# Antibody Fv substitutions against an archaeal zinc ribbon protein

The binder covered a surface made of helices, short strands and loops on a putative zinc ribbon domain-containing protein from Archaea. This patch mixed charged and polar side chains with hydrophobic ones. Nothing was measured in a lab: structures and outcomes alike were computed predictions.

Target sequence: MEGNPCESCNRPMHSEKNHGGGFAGNPYCDFCTDGDGNLNSFEEIRKGMVDFAVSRDDIGTREAQEVANQHLRKMPAWRHLYEAE

Starting Fv: VH: EVQLQESGPSLVKPSQTLSLTCSVTGDSSKSGNRSWIRKFPGNKLEYMGYIDKHGFTFYHPSLKSRISITRDTSKNQHYLQLSSVTTEDTATYYCANGSERYWGEGTLVTVSA VL: DIVLTQSPATLSVTPGDSVSLSCRASQSVSVYVHWYQQKSHESPRLLIKYADSLISGIPSRFSGSGSGTDFTLSINSVETEDFGMYFCQQRLGFTETFGGGTKLEIK

Folding the sequences together gives this model.
């Protein structure tokens, strides 16, 4: 009933189609994966989140990048990339 | 200064289509998203959906079968059509820009027989 | 949908009091929370974006904090023009959602 959050972006996955590749066992959502359900690269995910925020929220790229990094550093898929800094 | 204004009928009969127009003035700087939000009696706000500068739309899943959002960029207007309305669609309807910093004044639409 | 629960539903205060309004999300929304004020017969007014960034033109007595699931809007020394409804909103999910609101009213 309640969807599991995507381990890449934290968006809820309420149905099979919300999961990457349409596979309910996939911990990543369809927006974070390619057509086969494989997780996109970190840079692709971050760019997508930045572009979405710029387009929807009418904010500058620098602010969008800051917000995206603040979010992604807490995601299971990506937090290890921020720990190396 | 950016201003948005809703227009359309204030009374709609059940089963008819509610149609509203949002007119935007004072904004020549961005072709951002345009959205519709409604507020029910009892202060419950519901996001209805948006349309982007290319015409791509997103609709709230509960409305997907009944809603259409369109735009005319040359007139700086966007439009809401909600079909098969019931009394449960009685609400104040707002239009907004993509960031939702700028909202229209709102228009009360009552659905009643 | 991501559910936002605001508390209290009503907060009665005297001008000059300082208050905190709570918004709690059903799952983490990171910092993707905005706060709105809506007075009677007015449209919503954006106060805070991204949990803590004050909108230009909003008095500095308003502030926001929080990340993840728990968010707070604070008003330091409430003024008479501050009475009205306050809504939180999340913009992380594809479907944006609003909290049920907190009514700030004069005691």
């Amino acid at each position: 009933m309640e969807g599991n959050p995507c381990e890449s972006c934290n968006r809820p996955m309420h149905s099979e189609k919300n999961h990457g590749g349409g596979f309910a066992g996939n911990p990543y959502c369809d927006f974070c994966t390619d057509g086969d359900g494989n997780l996109n690269s970190f840079e692709e995910i971050r760019k997508g989140m930045v572009d979405f925020a710029v387009s929807r929220d009418d904010i500058g790229t620098r602010e969008a990048q800051e917000v995206a990094n603040q979010h992604l550093r807490k995601m299971p898929a990506w937090r290890h990339l921020y720990e190396a800094e | 200064e950016v201003q948005l204004q809703e227009s359309g009928p204030s009374l709609v009969k059940p089963s008819q289509t509610l149609s509203l127009t949002c007119s935007v003035t004072g904004d020549s700087s961005k072709s951002g998203n345009r959205s519709w939000i409604r507020k029910f009696p009892g202060n419950k706000l519901e996001y209805m959906g948006y349309i982007d500068k290319h015409g791509f739309t997103f609709y709230h899943p509960s409305l997907k079968s009944r809603i259409s959002i369109t735009r005319d960029t040359s007139k700086n207007q966007h439009y809401l059509q909600l079909s098969s309305v019931t009394t449960e669609d009685t609400a104040t309807y707002y239009c907004a820009n993509g960031s939702e910093r700028y909202w229209g004044e709102g228009t009360l639409v009552t659905v009643s027989a | 949908d991501i559910v936002l629960t605001q508390s209290p539903a009503t907060l009665s205060v005297t001008p000059g009091d300082s208050v905190s309004l709570s918004c709690r999300a059903s799952q983490s929304v990171s910092v993707y929370v905005h706060w709105y004020q809506q007075k009677s017969h007015e449209s919503p007014r954006l106060l805070i974006k991204y949990a803590d960034s004050l909108i230009s033109g909003i008095p500095s007595r308003f502030s926001g904090s929080g990340s993840g699931t728990d968010f707070t809007l604070s008003i330091n020394s409430v003024e008479t023009e501050d009475f009205g409804m306050y809504f939180c909103q999340q913009r992380l999910g594809f479907t944006e959602t609003f909290g049920g609101g907190t009514k700030l009213e004069i005691k």

Binder residues are marked HC (heavy chain) or LC (light chain), and numbering is sequential along each chain. At the start, the LC made most of the contacts. Each variant was built on and compared with the template, meaning the best design up to that point.

## HC S99D

With HC S99D, the binder was predicted to bind the target less readily. In CDR-H3, the serine had packed against target D57 and shared a backbone hydrogen bond with target R56. The variant could not be placed on the target with confidence, so its contacts were unknown, but repulsion between the new carboxylate and target D57 was a plausible cause. The serine stayed.

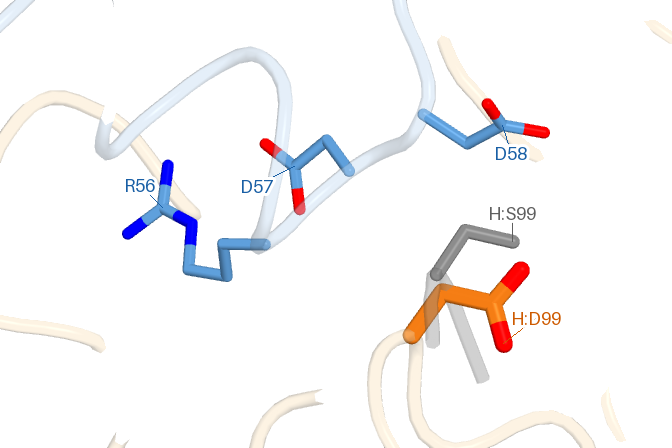
HC S99D near target R56, D57 and D58, with the old side chain in gray, the new one in orange and target residues in blue. Only one of the repeated predictions is pictured each time, with dashes for its possible hydrogen bonds; the text follows the consensus of the predictions, so the two can differ.

## LC Y32F

The predicted effect of LC Y32F was a reduction in binding. This CDR-L1 tyrosine had rested against target V67 and H71, both in a helix, and the phenylalanine variant had no reliable binding pose. Since only the hydroxyl was removed, that group appeared to matter, although the starting contacts did not show why. The template was unchanged.

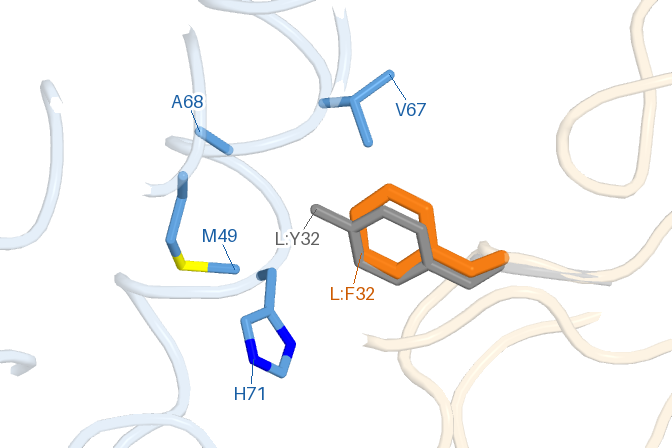
LC Y32F, laid onto the earlier design's pose, with target M49, V67, A68 and H71.

## LC V31P

Following LC V31P, the modelled complex showed greatly improved binding. Valine in CDR-L1 had touched target Q70, whereas proline packed against both Q70 and H71. LC Y32 gained a hydrogen bond to target H71, while LC S30 lost its packing there. Proline restricts the backbone and may have held the loop in a shape that suited this helix. The variant became the template.

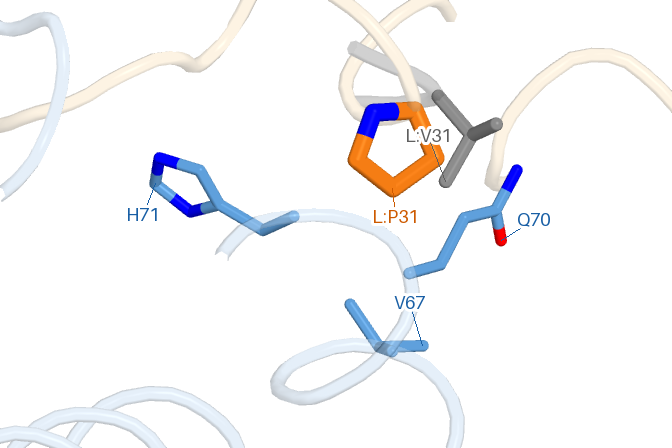
LC V31P with target V67, Q70 and H71.

## LC Y50F and LC G93Q

The variant carrying LC Y50F and LC G93Q fell far below the template in predicted binding. In CDR-L2, the tyrosine had hydrogen-bonded to target D57 and packed against D57, I59 and V67. The CDR-L3 glycine had only grazed target R56. No dependable pose emerged for the variant. Phenylalanine lacks the hydroxyl needed for the hydrogen bond, but its effect could not be separated from the glutamine's. Neither substitution was kept.

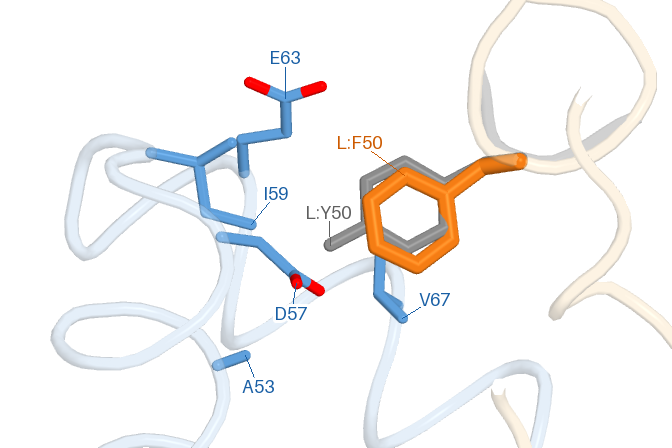
LC Y50F, superimposed on the earlier design's pose, with target A53, D57, I59, E63 and V67.

## LC S28G and LC Y32N

Introducing LC S28G and LC Y32N sharply decreased predicted affinity. In CDR-L1, the serine had made a backbone hydrogen bond to target N10, and the tyrosine had packed against target V67 and H71 while hydrogen-bonding to the latter. The variant's placement was too uncertain to read new contacts. Glycine may have loosened the loop, and asparagine offers much less packing surface than an aromatic ring. Either could have contributed, and both were dropped.

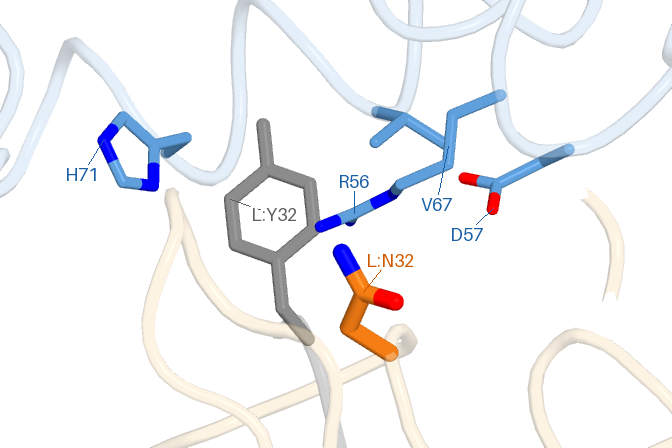
LC Y32N with target R56, D57, V67 and H71.

## LC G93L

With LC G93L, the binder was expected to bind more readily. Where glycine had made only marginal contact with target R56, leucine reached from CDR-L3 to target C9, M49 and F52. LC Q27 also gained packing against target P5, and LC T95 against target P12. The leucine probably filled a hydrophobic space that glycine had left empty. It was carried forward.

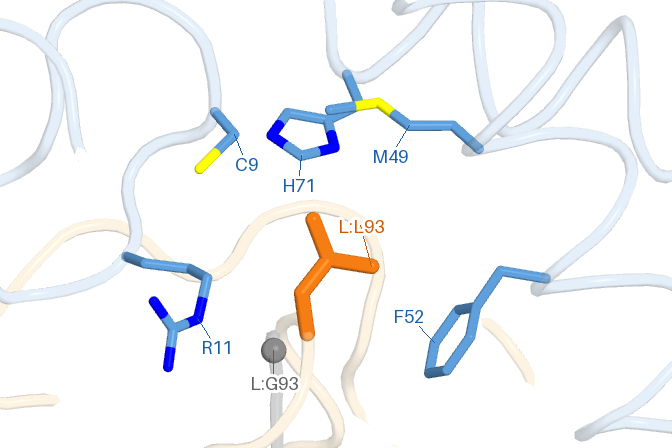
LC G93L with target C9, R11, M49, F52 and H71.

## HC N33S and LC E96I

Judged against the template, the computed effect of HC N33S with LC E96I was an improvement in binding. The CDR-H1 asparagine had hydrogen-bonded to target S55. Serine instead packed against target R56, hydrogen-bonded to its backbone and used its own backbone to bond to target D58. In CDR-L3, isoleucine replaced the glutamate's salt bridge to target R56 with packing.

Nearby contacts shifted too. HC Y50 now lay against target R56, HC D52 bonded to target S55, and the HC G98 backbone bonded to target D58. HC S99 lost its contacts with target R56 and D57, and LC Y50 its packing on target D57. The new arrangement apparently outweighed the lost salt bridge, though neither substitution could be credited alone. Both entered the template.

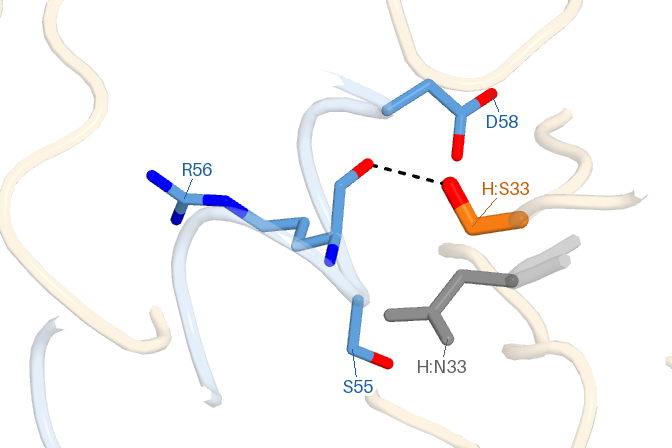
HC N33S with target S55, R56 and D58.

## LC F94E

After LC F94E, the complex showed improved binding in the prediction. Phenylalanine in CDR-L3 had packed against target F31 and F52. Glutamate kept the contact with target F31 and formed a salt bridge with target R11, while LC D1 lost its backbone hydrogen bond to target H14. At this boundary between aromatic and basic residues, a complementary charge seemed to be worth more than a ring. The glutamate was kept.

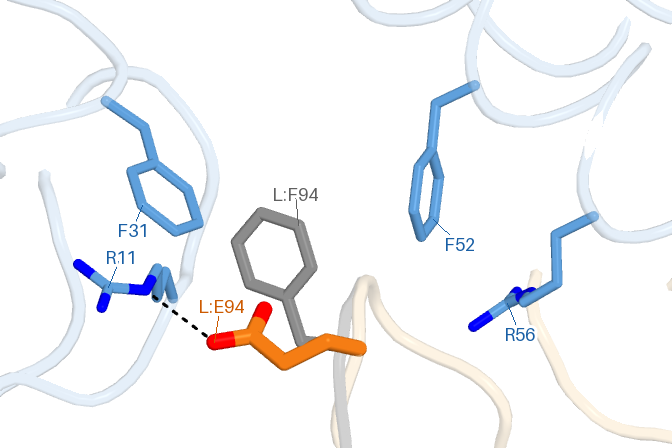
LC F94E with target R11, F31, F52 and R56.

## HC Y50E

HC Y50E underperformed the template in predicted binding. Like the CDR-H2 tyrosine it replaced, glutamate packed against target R56, but it formed no salt bridge. HC F58 gained packing on target F52 and LC Y50 on target D57, while HC S33 and HC G98 lost their backbone hydrogen bonds to target D58. Those losses may have explained the decline. The tyrosine stayed.

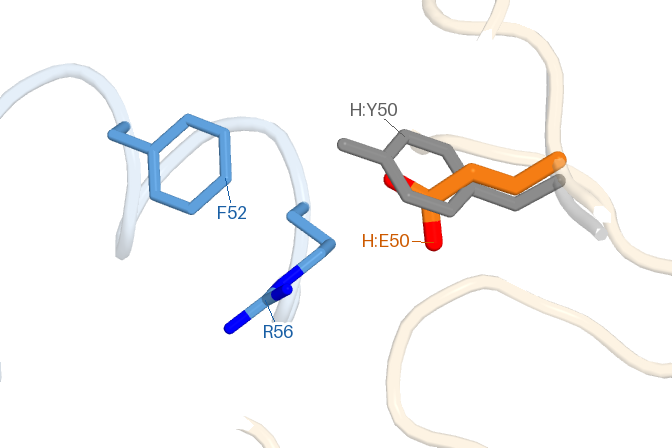
HC Y50E with target F52 and R56.

## LC K49Y and LC E94A

Introducing LC K49Y and LC E94A greatly lowered computed affinity. The framework lysine's salt bridge with target E63 gave way to a hydrogen bond and packing from tyrosine. Alanine lost the glutamate's bridge to target R11 and its contact with target F31, and merely brushed target F52 and R56. The HC hydrogen bonds to target D58 and the R56 backbone also disappeared. Removing both charge pairs was probably costly, but each substitution's share was unknown. Neither was retained.

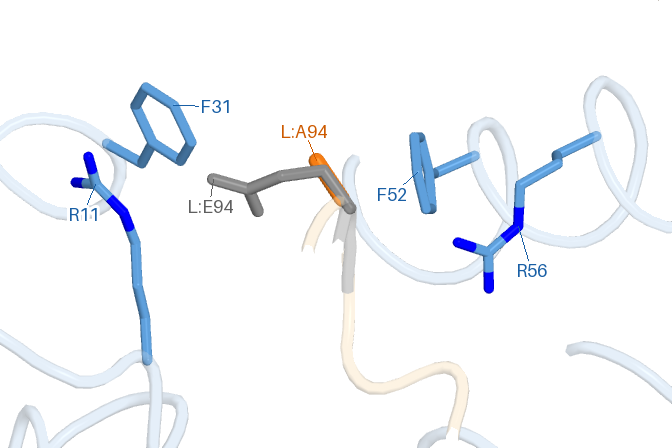
LC E94A with target R11, F31, F52 and R56.

## HC G32Y and LC R91S

With HC G32Y and LC R91S, the binder was predicted to engage the target less readily. The CDR-H1 position scarcely reached target D58 as either glycine or tyrosine. In CDR-L3, serine kept the backbone hydrogen bond to target R56 and replaced the arginine's like-charge approach to it with another hydrogen bond. HC K53 gained packing on target S55. However, the arginine's salt bridge to target D57 was gone, a possible cause that this pair could not isolate. The template stood.

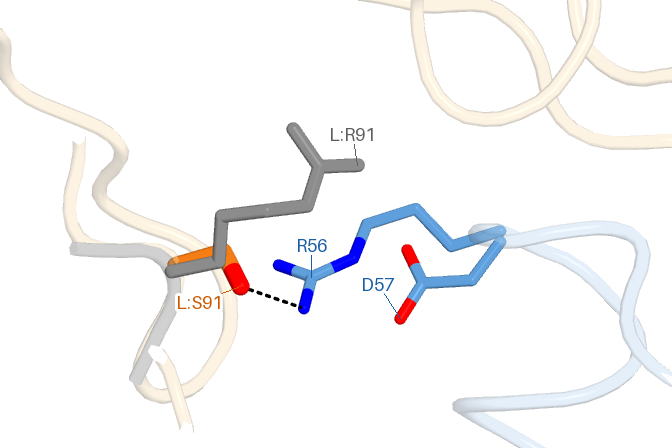
LC R91S with target R56 and D57.

## HC S33L

The modelled effect of HC S33L was weaker binding. Leucine still packed against target R56 but lost the serine's hydrogen bonds to that residue's backbone and to target D58. HC G98 also let go of target D58. Renewed contacts from HC S99 to target R56 and D57, and from LC D1 to target H14, apparently did not compensate. A small polar side chain seemed to fit this CDR-H1 site better, and serine remained.

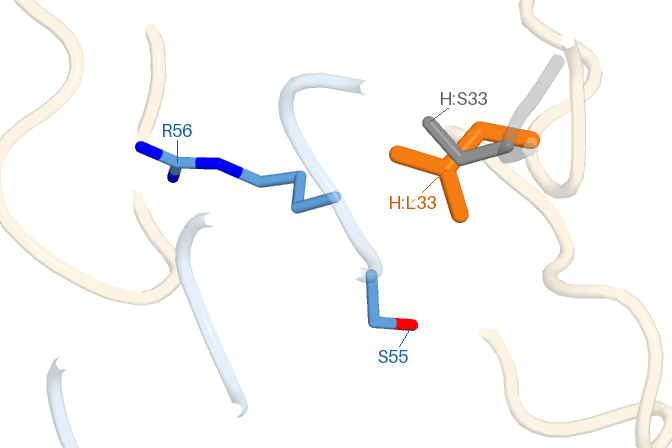
HC S33L with target S55 and R56.

## LC R91H

Following LC R91H, predicted binding was severely impaired. Histidine kept the backbone hydrogen bond to target R56 and added packing and another hydrogen bond there, but lost the salt bridge to target D57. Both replacements of LC R91 thus suggested that the bridge outweighed any repulsion from target R56. The contacts did not explain why histidine fared worse than the serine-containing pair. Arginine was retained.

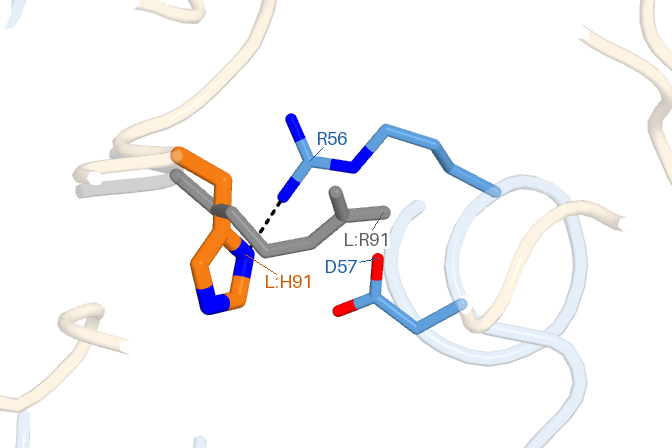
LC R91H with target R56 and D57.

## LC S30Q

LC S30Q roughly matched the template in predicted binding. The CDR-L1 serine had sat just within reach of target H71 and K74, and the longer glutamine packed against K74. This peripheral contact appeared to add little, and the substitution was not adopted.

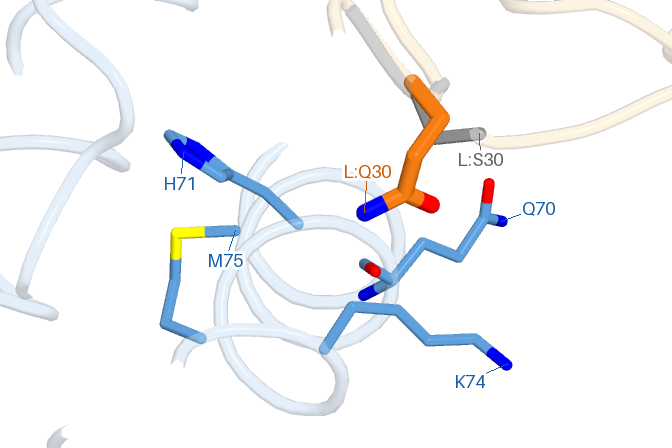
LC S30Q with target Q70, H71, K74 and M75.

## LC S30G

Introducing LC S30G decreased the expected affinity. Glycine kept only a faint contact with target H71. LC Y32 lost its hydrogen bond to target H71 and LC Q27 its packing on target P5, although LC Y32 gained packing on target M49 and LC L92 on target H71. Since glutamine had been tolerated, the cost may have come from glycine's flexibility unsettling CDR-L1. The serine stayed.

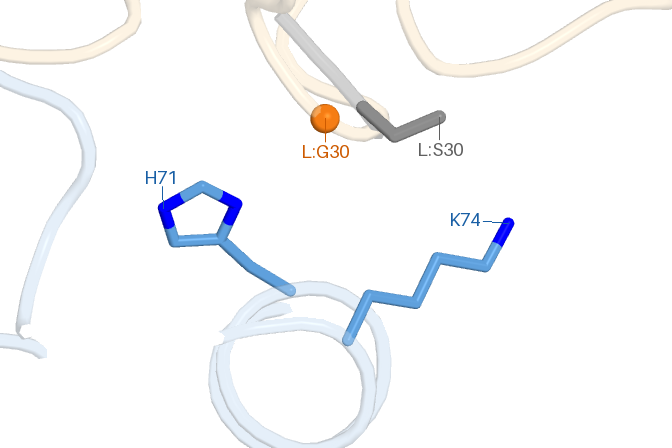
LC S30G with target H71 and K74.

## The resulting design

The best design combined HC N33S with LC V31P, G93L, F94E and E96I. It was predicted to bind far better than the starting Fv, and its interface was modelled with confidence.

Final Fv: VH: EVQLQESGPSLVKPSQTLSLTCSVTGDSSKSGSRSWIRKFPGNKLEYMGYIDKHGFTFYHPSLKSRISITRDTSKNQHYLQLSSVTTEDTATYYCANGSERYWGEGTLVTVSA VL: DIVLTQSPATLSVTPGDSVSLSCRASQSVSPYVHWYQQKSHESPRLLIKYADSLISGIPSRFSGSGSGTDFTLSINSVETEDFGMYFCQQRLLETITFGGGTKLEIK

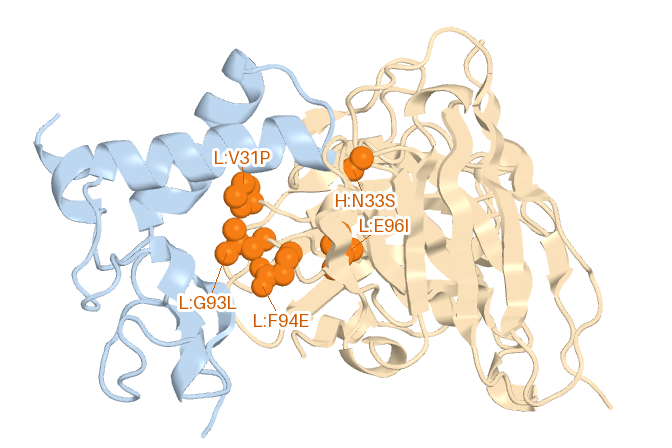
The final complex, with the target in pale blue, the binder in pale orange and side chains that differ from the start as orange spheres.

## What this target wanted from a binder

The predictions favored salt bridges from LC R91 to target D57 and from LC E94 to target R11. The bridge from LC K49 to target E63 may also have helped, but was never tested alone. They also favored hydrophobic LC L93 near target C9 and F52, and rigid LC P31 with hydroxyl-bearing LC Y32 against the helix carrying target V67, Q70 and H71.

Around target R56 to D58, the preferred arrangement combined packing from HC Y50 and LC I96 with hydrogen bonds from small, polar HC S33, the HC G98 backbone and LC Y50.

The predictions argued against acidic residues at HC 50 or HC 99, leucine at HC 33, glycine at LC 30, and replacing LC Y32 or LC R91. Extra contacts alone were a poor guide, since several variants gained packing yet declined as they lost hydrogen bonds or charge pairs.